# A nanobody against a putative pterin-4-alpha-carbinolamine dehydratase

A phenylalanine, directly after a pair of aspartates in a loop, marks this site on the putative pterin-4-alpha-carbinolamine dehydratase of Litorimonas taeanensis. Beside it lie beta strands and a helical histidine. The binder was a 117-residue nanobody, numbered sequentially rather than by an antibody scheme. Every structure and outcome here came from computer prediction, and none was measured.

Target, possibly one domain of the protein: METLNPKDVAQDLDGWTGGDDFITKVFRFDDFAQAFGWMTQIAIIADKMDHHPEWFNVYNRVDVTLTTHDAGGVTEKDVTLAKAMEKAAT

Starting nanobody: EVQLVESGGGLVQPGGSLRLSCVGSGRIFSINLNGWYRQAPGQEPEFLARILLSGYTNYADSVKGRFTISRDLAKSTVYLQMDYLKPEDTAVYYCNAYFVETQTPAWGQGTQVTVSS

A model of the two together, with the target as the first chain:
């Protein structure tokens, strides 16, 4: 599986930061129900992809880290999931 | 303020092993992404390994199979076990912590590893 440059990937996504082997973004919502609702939508997509985020939620905030463990870095799976996260948050 | 202190570097013969330690302040490693990097003179820093909050690990191809990252959260310590060392592994090794909430890194001062006969 081909790895991508995380900084290049993050340049095309609003609010994402690229490390060396991951991309990250902090999502904020109006309240917990909206944050958790968003997480539920993403969970369905992630399950179908068999590719899941590492994330942490407190109230209206969701901290997201995306990476592909088998590849040791960022792949198209991470980009696809990040785009789904952005689409669901608008 | 975040403090990271590396130790365990030194001189080792080719084929040998070293274990690096990175001690962090407080419970730093339970809330961030932890990694190891190295930098040889005149070169850009090279990513080596990361351990995620879940415990899953990423490795650069150059060290996969030879280096192992691990952690002991109770001791606020992250380790890098380095086996089958080669002269090309000679560098200053840095511990890194990345805080997703603030999207900021923290670095240690580094520890020198020299692989030479």
């Amino acid at each position: 599986m081909e790895t991508l440059n995380p900084k290049d990937v993050a340049q095309d996504l609003d609010g994402w930061t690229g490390g060396d082997d991951f991309i990250t973004k902090v999502f904020r919502f109006d309240d917990f129900a909206q944050a958790f609702g968003w997480m539920t939508q993403i969970a369905i997509i992630a399950d179908k992809m068999d590719h899941h985020p590492e994330w942490f939620n407190v109230y209206n905030r969701v901290d997201v880290t995306l990476t592909t463990h088998d590849a040791g870095g960022v792949t198209e799976k991470d980009v696809t999931l990040a785009k789904a996260m952005e689409k669901a948050a608008t | 303020e975040v403090q990271l202190v590396e130790s365990g570097g030194g001189l080792v013969q080719p084929g040998g092993s070293l274990r690096l330690s990175c001690v962090g302040s407080g419970r730093i490693f339970s809330i961030n992404l932890n990694g190891w990097y190295r930098q040889a003179p005149g070169q850009e820093p090279e990513f080596l390994a990361r351990i995620l909050l879940s415990g899953y690990t990423n490795y650069a191809d150059s060290v996969k199979g030879r280096f192992t990252i691990s952690r002991d959260l109770a001791k606020s310590t992250v380790y890098l076990q380095m086996d089958y060392l080669k002269p090309e592994d000679t560098a200053v090794y840095y511990c890194n912590a990345y805080f997703v909430e603030t999207q900021t890194p923290a670095w240690g001062q580094g520890t020198q590893v020299t692989v030479s006969s």

In the starting model, binder L33, R50 and Y98 lay against that phenylalanine, target F22, while binder Y37, F47 and R50 met the aspartates, target D20 and D21. CDR2 also reached target E54 and H69, and CDR3 lay over the strands at target T24, R61 and D63. Each candidate was built on the best design so far, and all changes were to the binder.

## The CDR2 face

With L52P/N58D/Y59H, the nanobody was predicted to bind far worse. L52 had rested on target E54 and H69, N58 had hydrogen-bonded to target D21 and T67, and Y59 had only grazed target G72. The candidate had no reliable placement. An aspartate facing target D21 may have been repelled, and proline may have distorted CDR2.

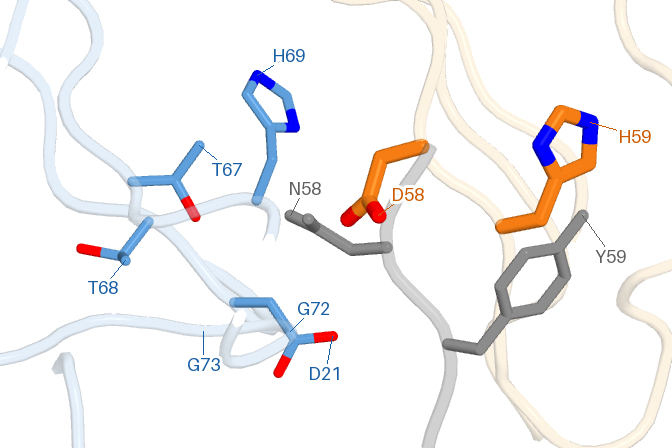
N58D/Y59H near target D21, T67 and G72, with old side chains in gray, new ones in orange and target residues in blue. Dashes in these pictures mark polar contacts in a single prediction; the text counts only contacts that most of the models share.

Predicted binding after S54G/Y56W was about the same. Glycine lost the serine's side-chain hydrogen bond to target E54 but kept the backbone one, and tryptophan lay on target H69 as tyrosine had. Neither hydroxyl seemed essential here. The changes were not kept.

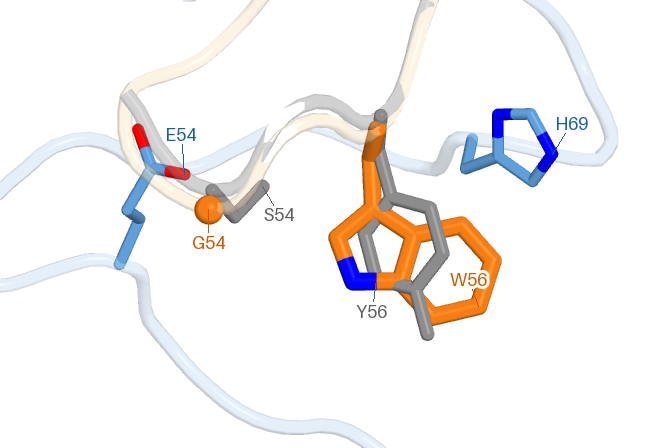
S54G/Y56W beside target E54 and H69.

Versus the best design so far, L52F/N58R/Y98H was predicted to bind better, and it was carried forward. F52 added target T67 to the leucine's contacts. R58 formed a salt bridge with target D21 and hydrogen bonds to its backbone and to target T67 and H69, as suits a long, positive donor in an acidic, polar patch. H98 stayed on target F22, while binder F47 left the aspartates. The gain could not be assigned to one change.

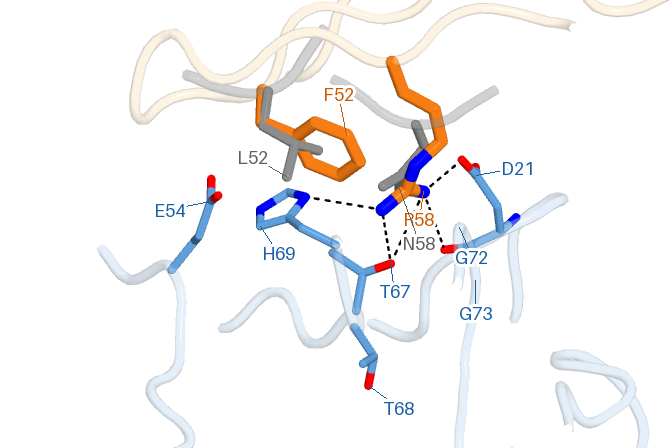
L52F/N58R among target D21, E54, T67 and H69.

## Around target F22 and E54

With L33R/L53K, the binder was expected to bind far worse. L33 had sat against target F22 and T65, and L53 had brushed target E54, W55 and F56. No dependable complex emerged, perhaps because long, charged side chains fitted poorly beside these aromatic residues.

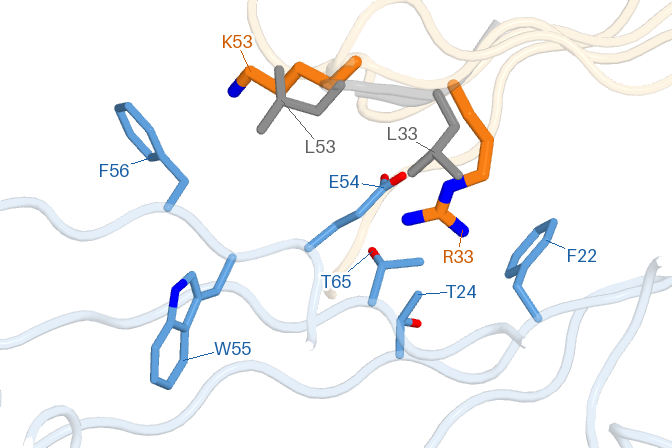
L33R/L53K near target F22, E54, W55 and T65.

Modelled binding after F52L/S54G was far weaker, with no trustworthy pose. The changes removed the ring lying on target E54, T67 and H69, and the hydroxyl bonded to target E54. Both leucine and glycine had been tolerated earlier, so their effect apparently depended on neighbours such as the new R58.

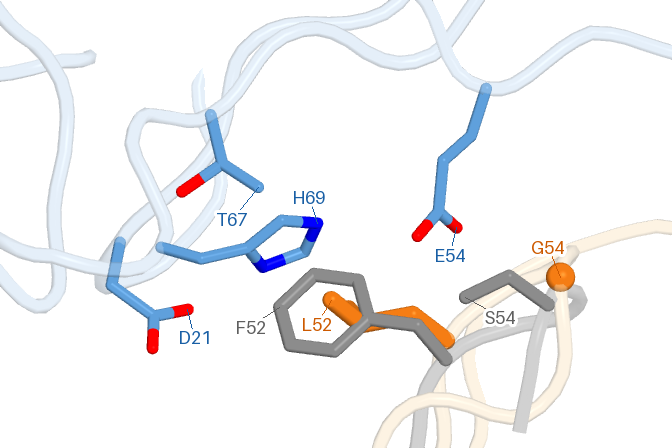
F52L/S54G near target E54, T67 and H69.

Against the best design so far, L33P/Y56R was predicted to bind far better, and both changes were kept. P33 held on to target F22 but not T65, and R56 took the tyrosine's place on target H69. Binder F52 now reached target F22 and T65 too, and H98 gained a hydrogen bond to target T24. The compact proline may have let its neighbours settle closer, though the arginine could also have contributed.

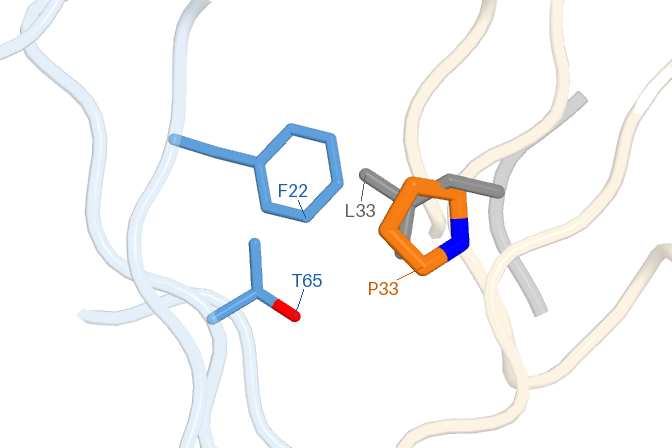
L33P beside target F22 and T65.

With F52Y/R58K, predicted binding was worse. Y52 kept the ring's contacts and added a hydrogen bond to the backbone of target D21. K58 retained the D21 salt bridge and bonded to the target G72 backbone, but lost arginine's hydrogen bonds to target D21, T67 and H69. Even with new salt bridges from binder R50 and R56 to target D20 and D70, the design fell back, suggesting that charge alone did not replace arginine's branched tip.

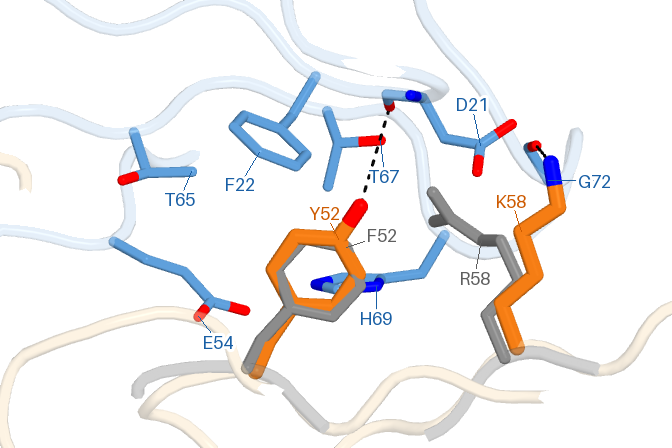
F52Y/R58K among target D21, F22, T67, H69 and G72.

## The acidic loop and the strands under CDR3

Computed binding after R58S/V100D was far weaker, and the nanobody found no convincing position. Serine was too short to reproduce the R58 network around target D21. V100 had lain on target T24 and D63, so the aspartate probably also set like charges together.

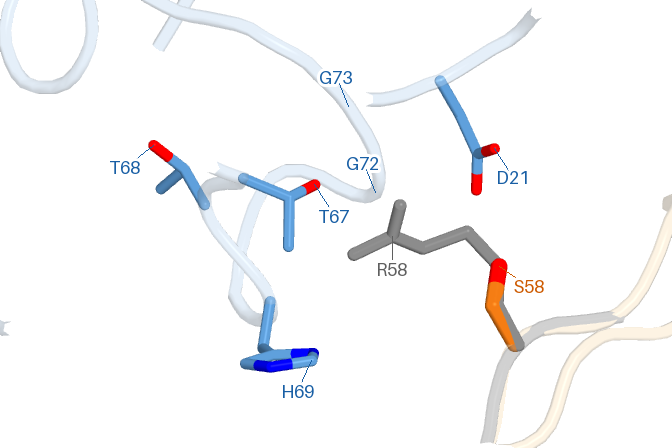
R58S, with the variant laid onto the earlier design's pose, near target D21, T67 and H69.

Relative to the best design so far, S54Y/R58F/E101S was predicted to bind worse. Y54 traded the serine's hydrogen bonds with target E54 for packing and a bond to the target W55 backbone. F58 covered arginine's patch without its polar bonds, and S101 gave up salt bridges to target R28 and R61. Any of these losses might have mattered.

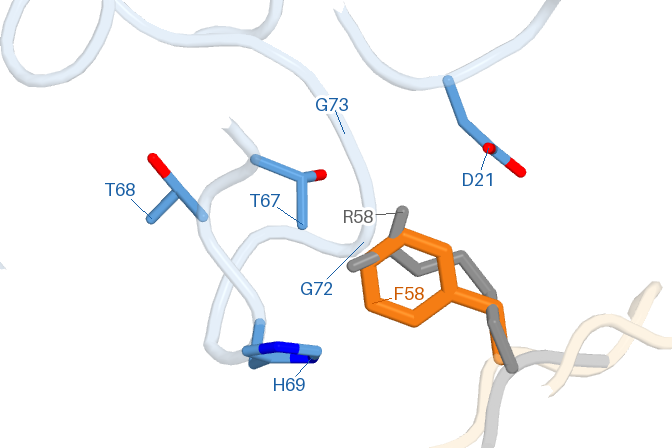
R58F against target D21, T67, H69 and G72.

With H98M/V100N, the binder was expected to bind worse. M98 touched target F22 and T24 but lacked histidine's hydrogen bond to T24. N100 bonded to target D63 and shifted from target T24 toward V26. The new bond may not have repaid the looser hold on T24.

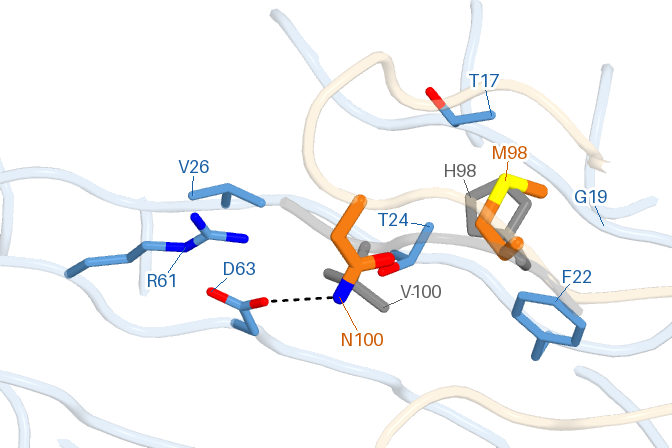
H98M/V100N over target F22, T24, V26 and D63.

Predicted binding after L53F/S54A/R58Y was far weaker. F53 lost the leucine's packing on target E54 and W55, and A54 lost the side-chain bond to E54, though both backbone bonds survived. Y58 hydrogen-bonded to target T67 and the T68 and H69 backbone but could not form the D21 salt bridge. Binder F52 also slipped off target H69, so CDR2 as a whole seemed to fit less well.

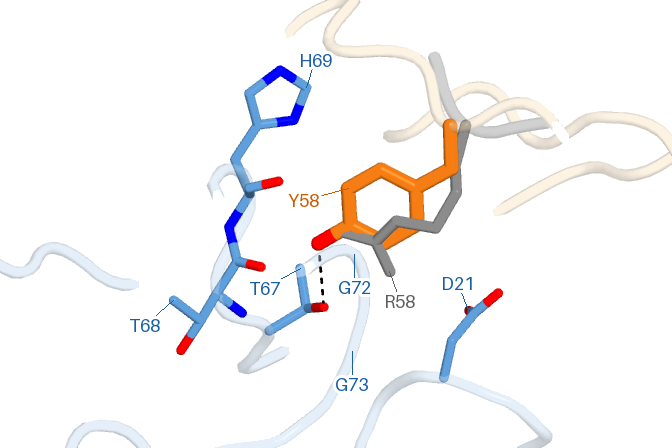
R58Y beside target D21, T67, T68 and H69.

Versus the best design so far, R56N/V100E was predicted to bind far worse and had no reliable pose. The change at 56 shortened the side chain that had rested on target H69. Glutamate at 100, like aspartate before it, put an acid where valine had touched target D63, a plausible source of repulsion.

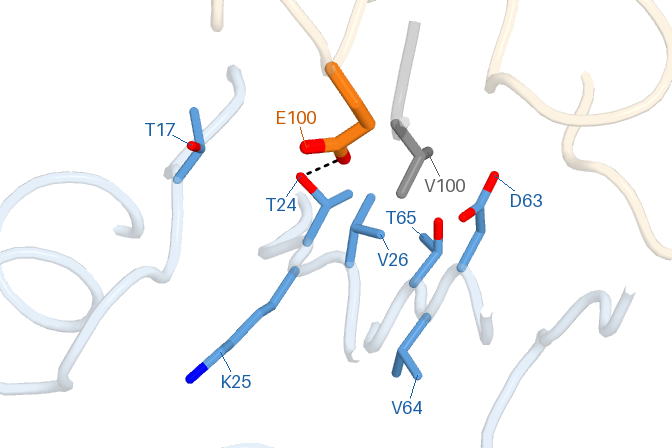
V100E near target T24, V26 and D63.

With R50G/H98I, modelled binding was far worse, and the complex could not be placed with confidence. R50 had paired with target D21 and leaned on F22, while H98 had touched target F22 and bonded to T24. Neither replacement could make those polar interactions, and glycine probably left a gap.

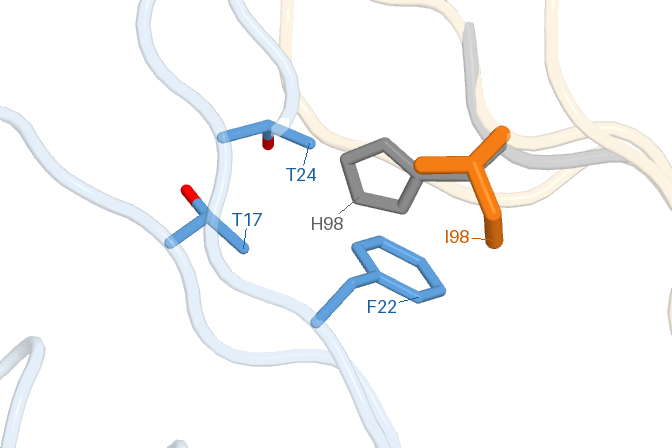
H98I, with the variant laid onto the earlier design's pose, near target T17, F22 and T24.

## CDR1 and its neighbours across the interface

Predicted binding after N34T/L53I was stronger, and the pair was carried forward. Neither asparagine nor threonine at 34 made steady contact with the target. I53 kept the leucine's backbone bond to target E54 and its packing on E54 and W55. The contacts did not explain the gain; the beta-branched side chains may have steadied the nanobody's own structure.

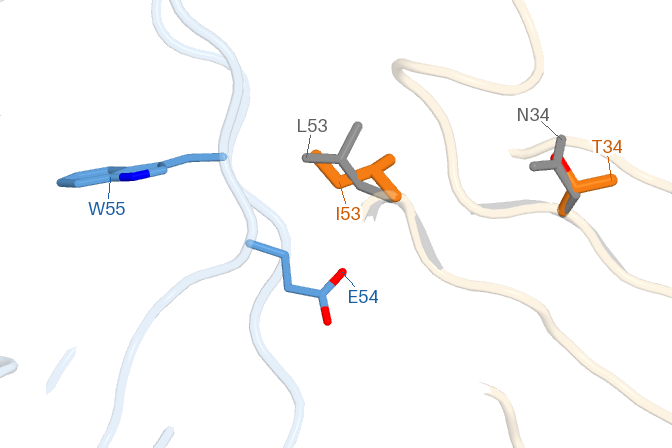
N34T/L53I, with target E54 and W55.

Compared with the best design so far, P33D/R56G/E101D was expected to bind far worse, and no credible pose was found. D33 put a charge where proline had met target F22, G56 removed the side chain on target H69, and D101 shortened the reach toward target R28 and R61. Any of these could have contributed.

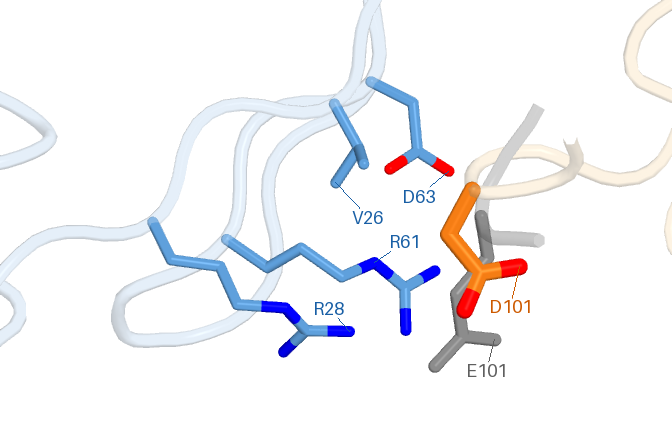
E101D near target R28, R61 and D63.

With F99I/E101A, the nanobody was predicted to bind about equally well, and the changes were set aside. Position 99 had no steady target contact either way. A101 lost the salt bridges to target R28 and R61 and only skimmed the surface. Those bridges apparently added little, as is common for pairs exposed to water.

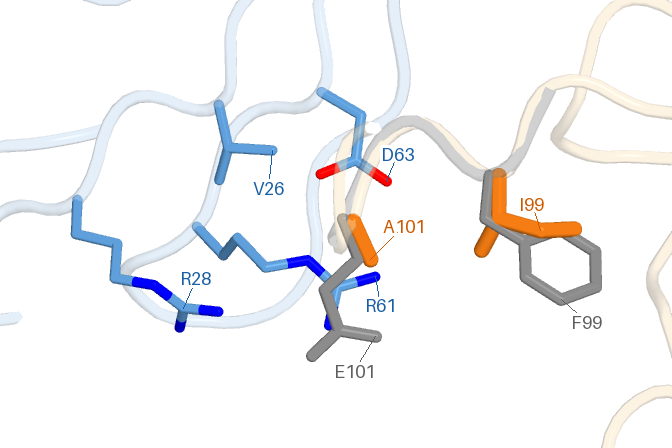
F99I/E101A near target R28 and R61.

Computed binding after I31L/R50L/R56Y was far weaker, with no dependable placement. I31 had touched target F56, R50 target D21 and F22, and R56 target H69. Tyrosine at 56 had been compatible with earlier poses, so the lost R50 salt bridge was a reasonable suspect, though unproven.

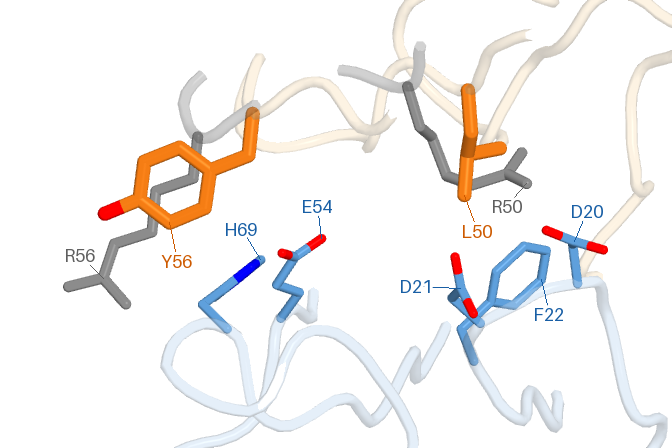
R50L/R56Y near target D21, F22 and H69.

Versus the best design so far, R56Q/R58S was predicted to bind worse. Q56 still lay on target H69, but S58 kept only a hydrogen bond to target D21 from arginine's network. Binder F47 returned to the aspartates, while H98 lost its bond and V100 its packing at target T24. Serine at 58 still allowed a pose here, which hinted that V100D had contributed to the earlier loss of one.

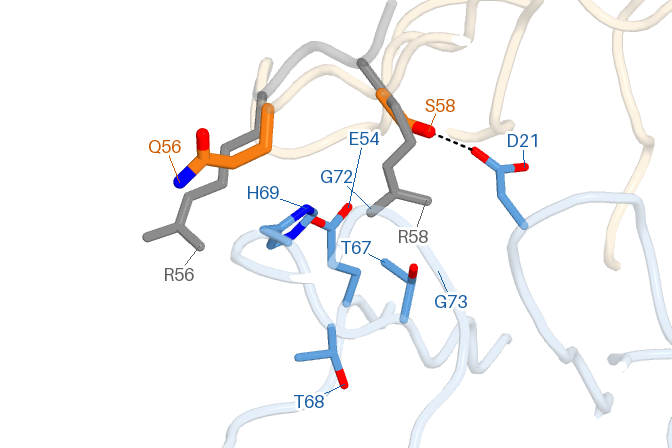
R56Q/R58S near target D21, T67 and H69.

With I28T/S30A, predicted binding was about the same. Neither CDR1 position touched the target steadily before or after, which probably explained the indifference, although binder P33 picked up target T65. The pair was not kept.

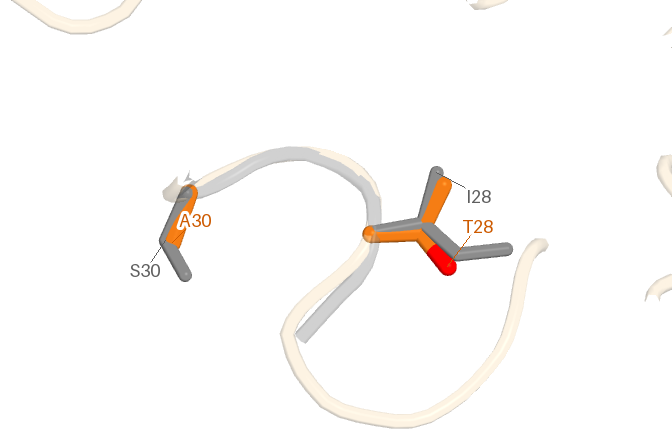
I28T/S30A, with no target residue close enough to be drawn.

## The whole interface

The best design overall carried L33P/N34T/L52F/L53I/Y56R/N58R/Y98H. It had a confidently modelled interface and was predicted to bind far better than the starting nanobody.

Final nanobody: EVQLVESGGGLVQPGGSLRLSCVGSGRIFSINPTGWYRQAPGQEPEFLARIFISGRTRYADSVKGRFTISRDLAKSTVYLQMDYLKPEDTAVYYCNAHFVETQTPAWGQGTQVTVSS

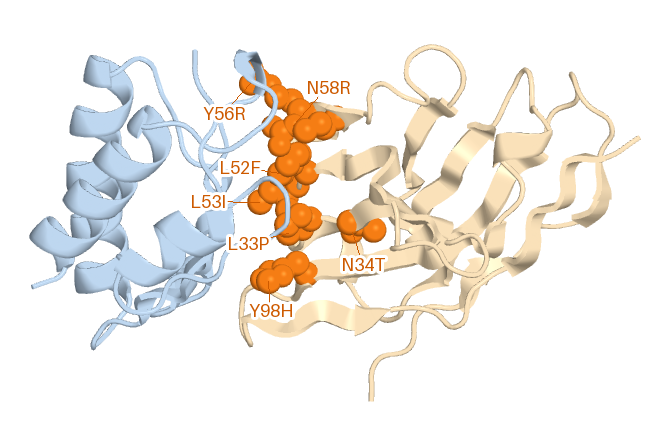
The final complex, with the target in pale blue, the binder in pale orange and side chains that differ from the start as orange spheres.

The predictions favored arginines at binder 50 and 58, both paired with target D21, with R58 also hydrogen-bonding to target T67 and H69. Every candidate that replaced either arginine fared worse, though always alongside other changes. Around target F22 they favored a compact nonpolar residue at 33 (proline), phenylalanine at 52, and histidine at 98, which also bonded to target T24.

At target E54 and W55, the preferred arrangement was backbone hydrogen bonding from binder 53 and 54, with an aliphatic side chain at 53, best as isoleucine together with T34. Position 56 suited a large side chain on target H69, with arginine in the best design, and position 100 suited the small, nonpolar valine over target T24 and D63. Positions 28, 30, 99 and 101 appeared more forgiving.

The predictions argued against acids at binder 58 or 100, which faced target aspartates, against charges at 33, and against lysine or phenylalanine at 53. Since changes came in groups, these preferences were inferred from the pattern across candidates.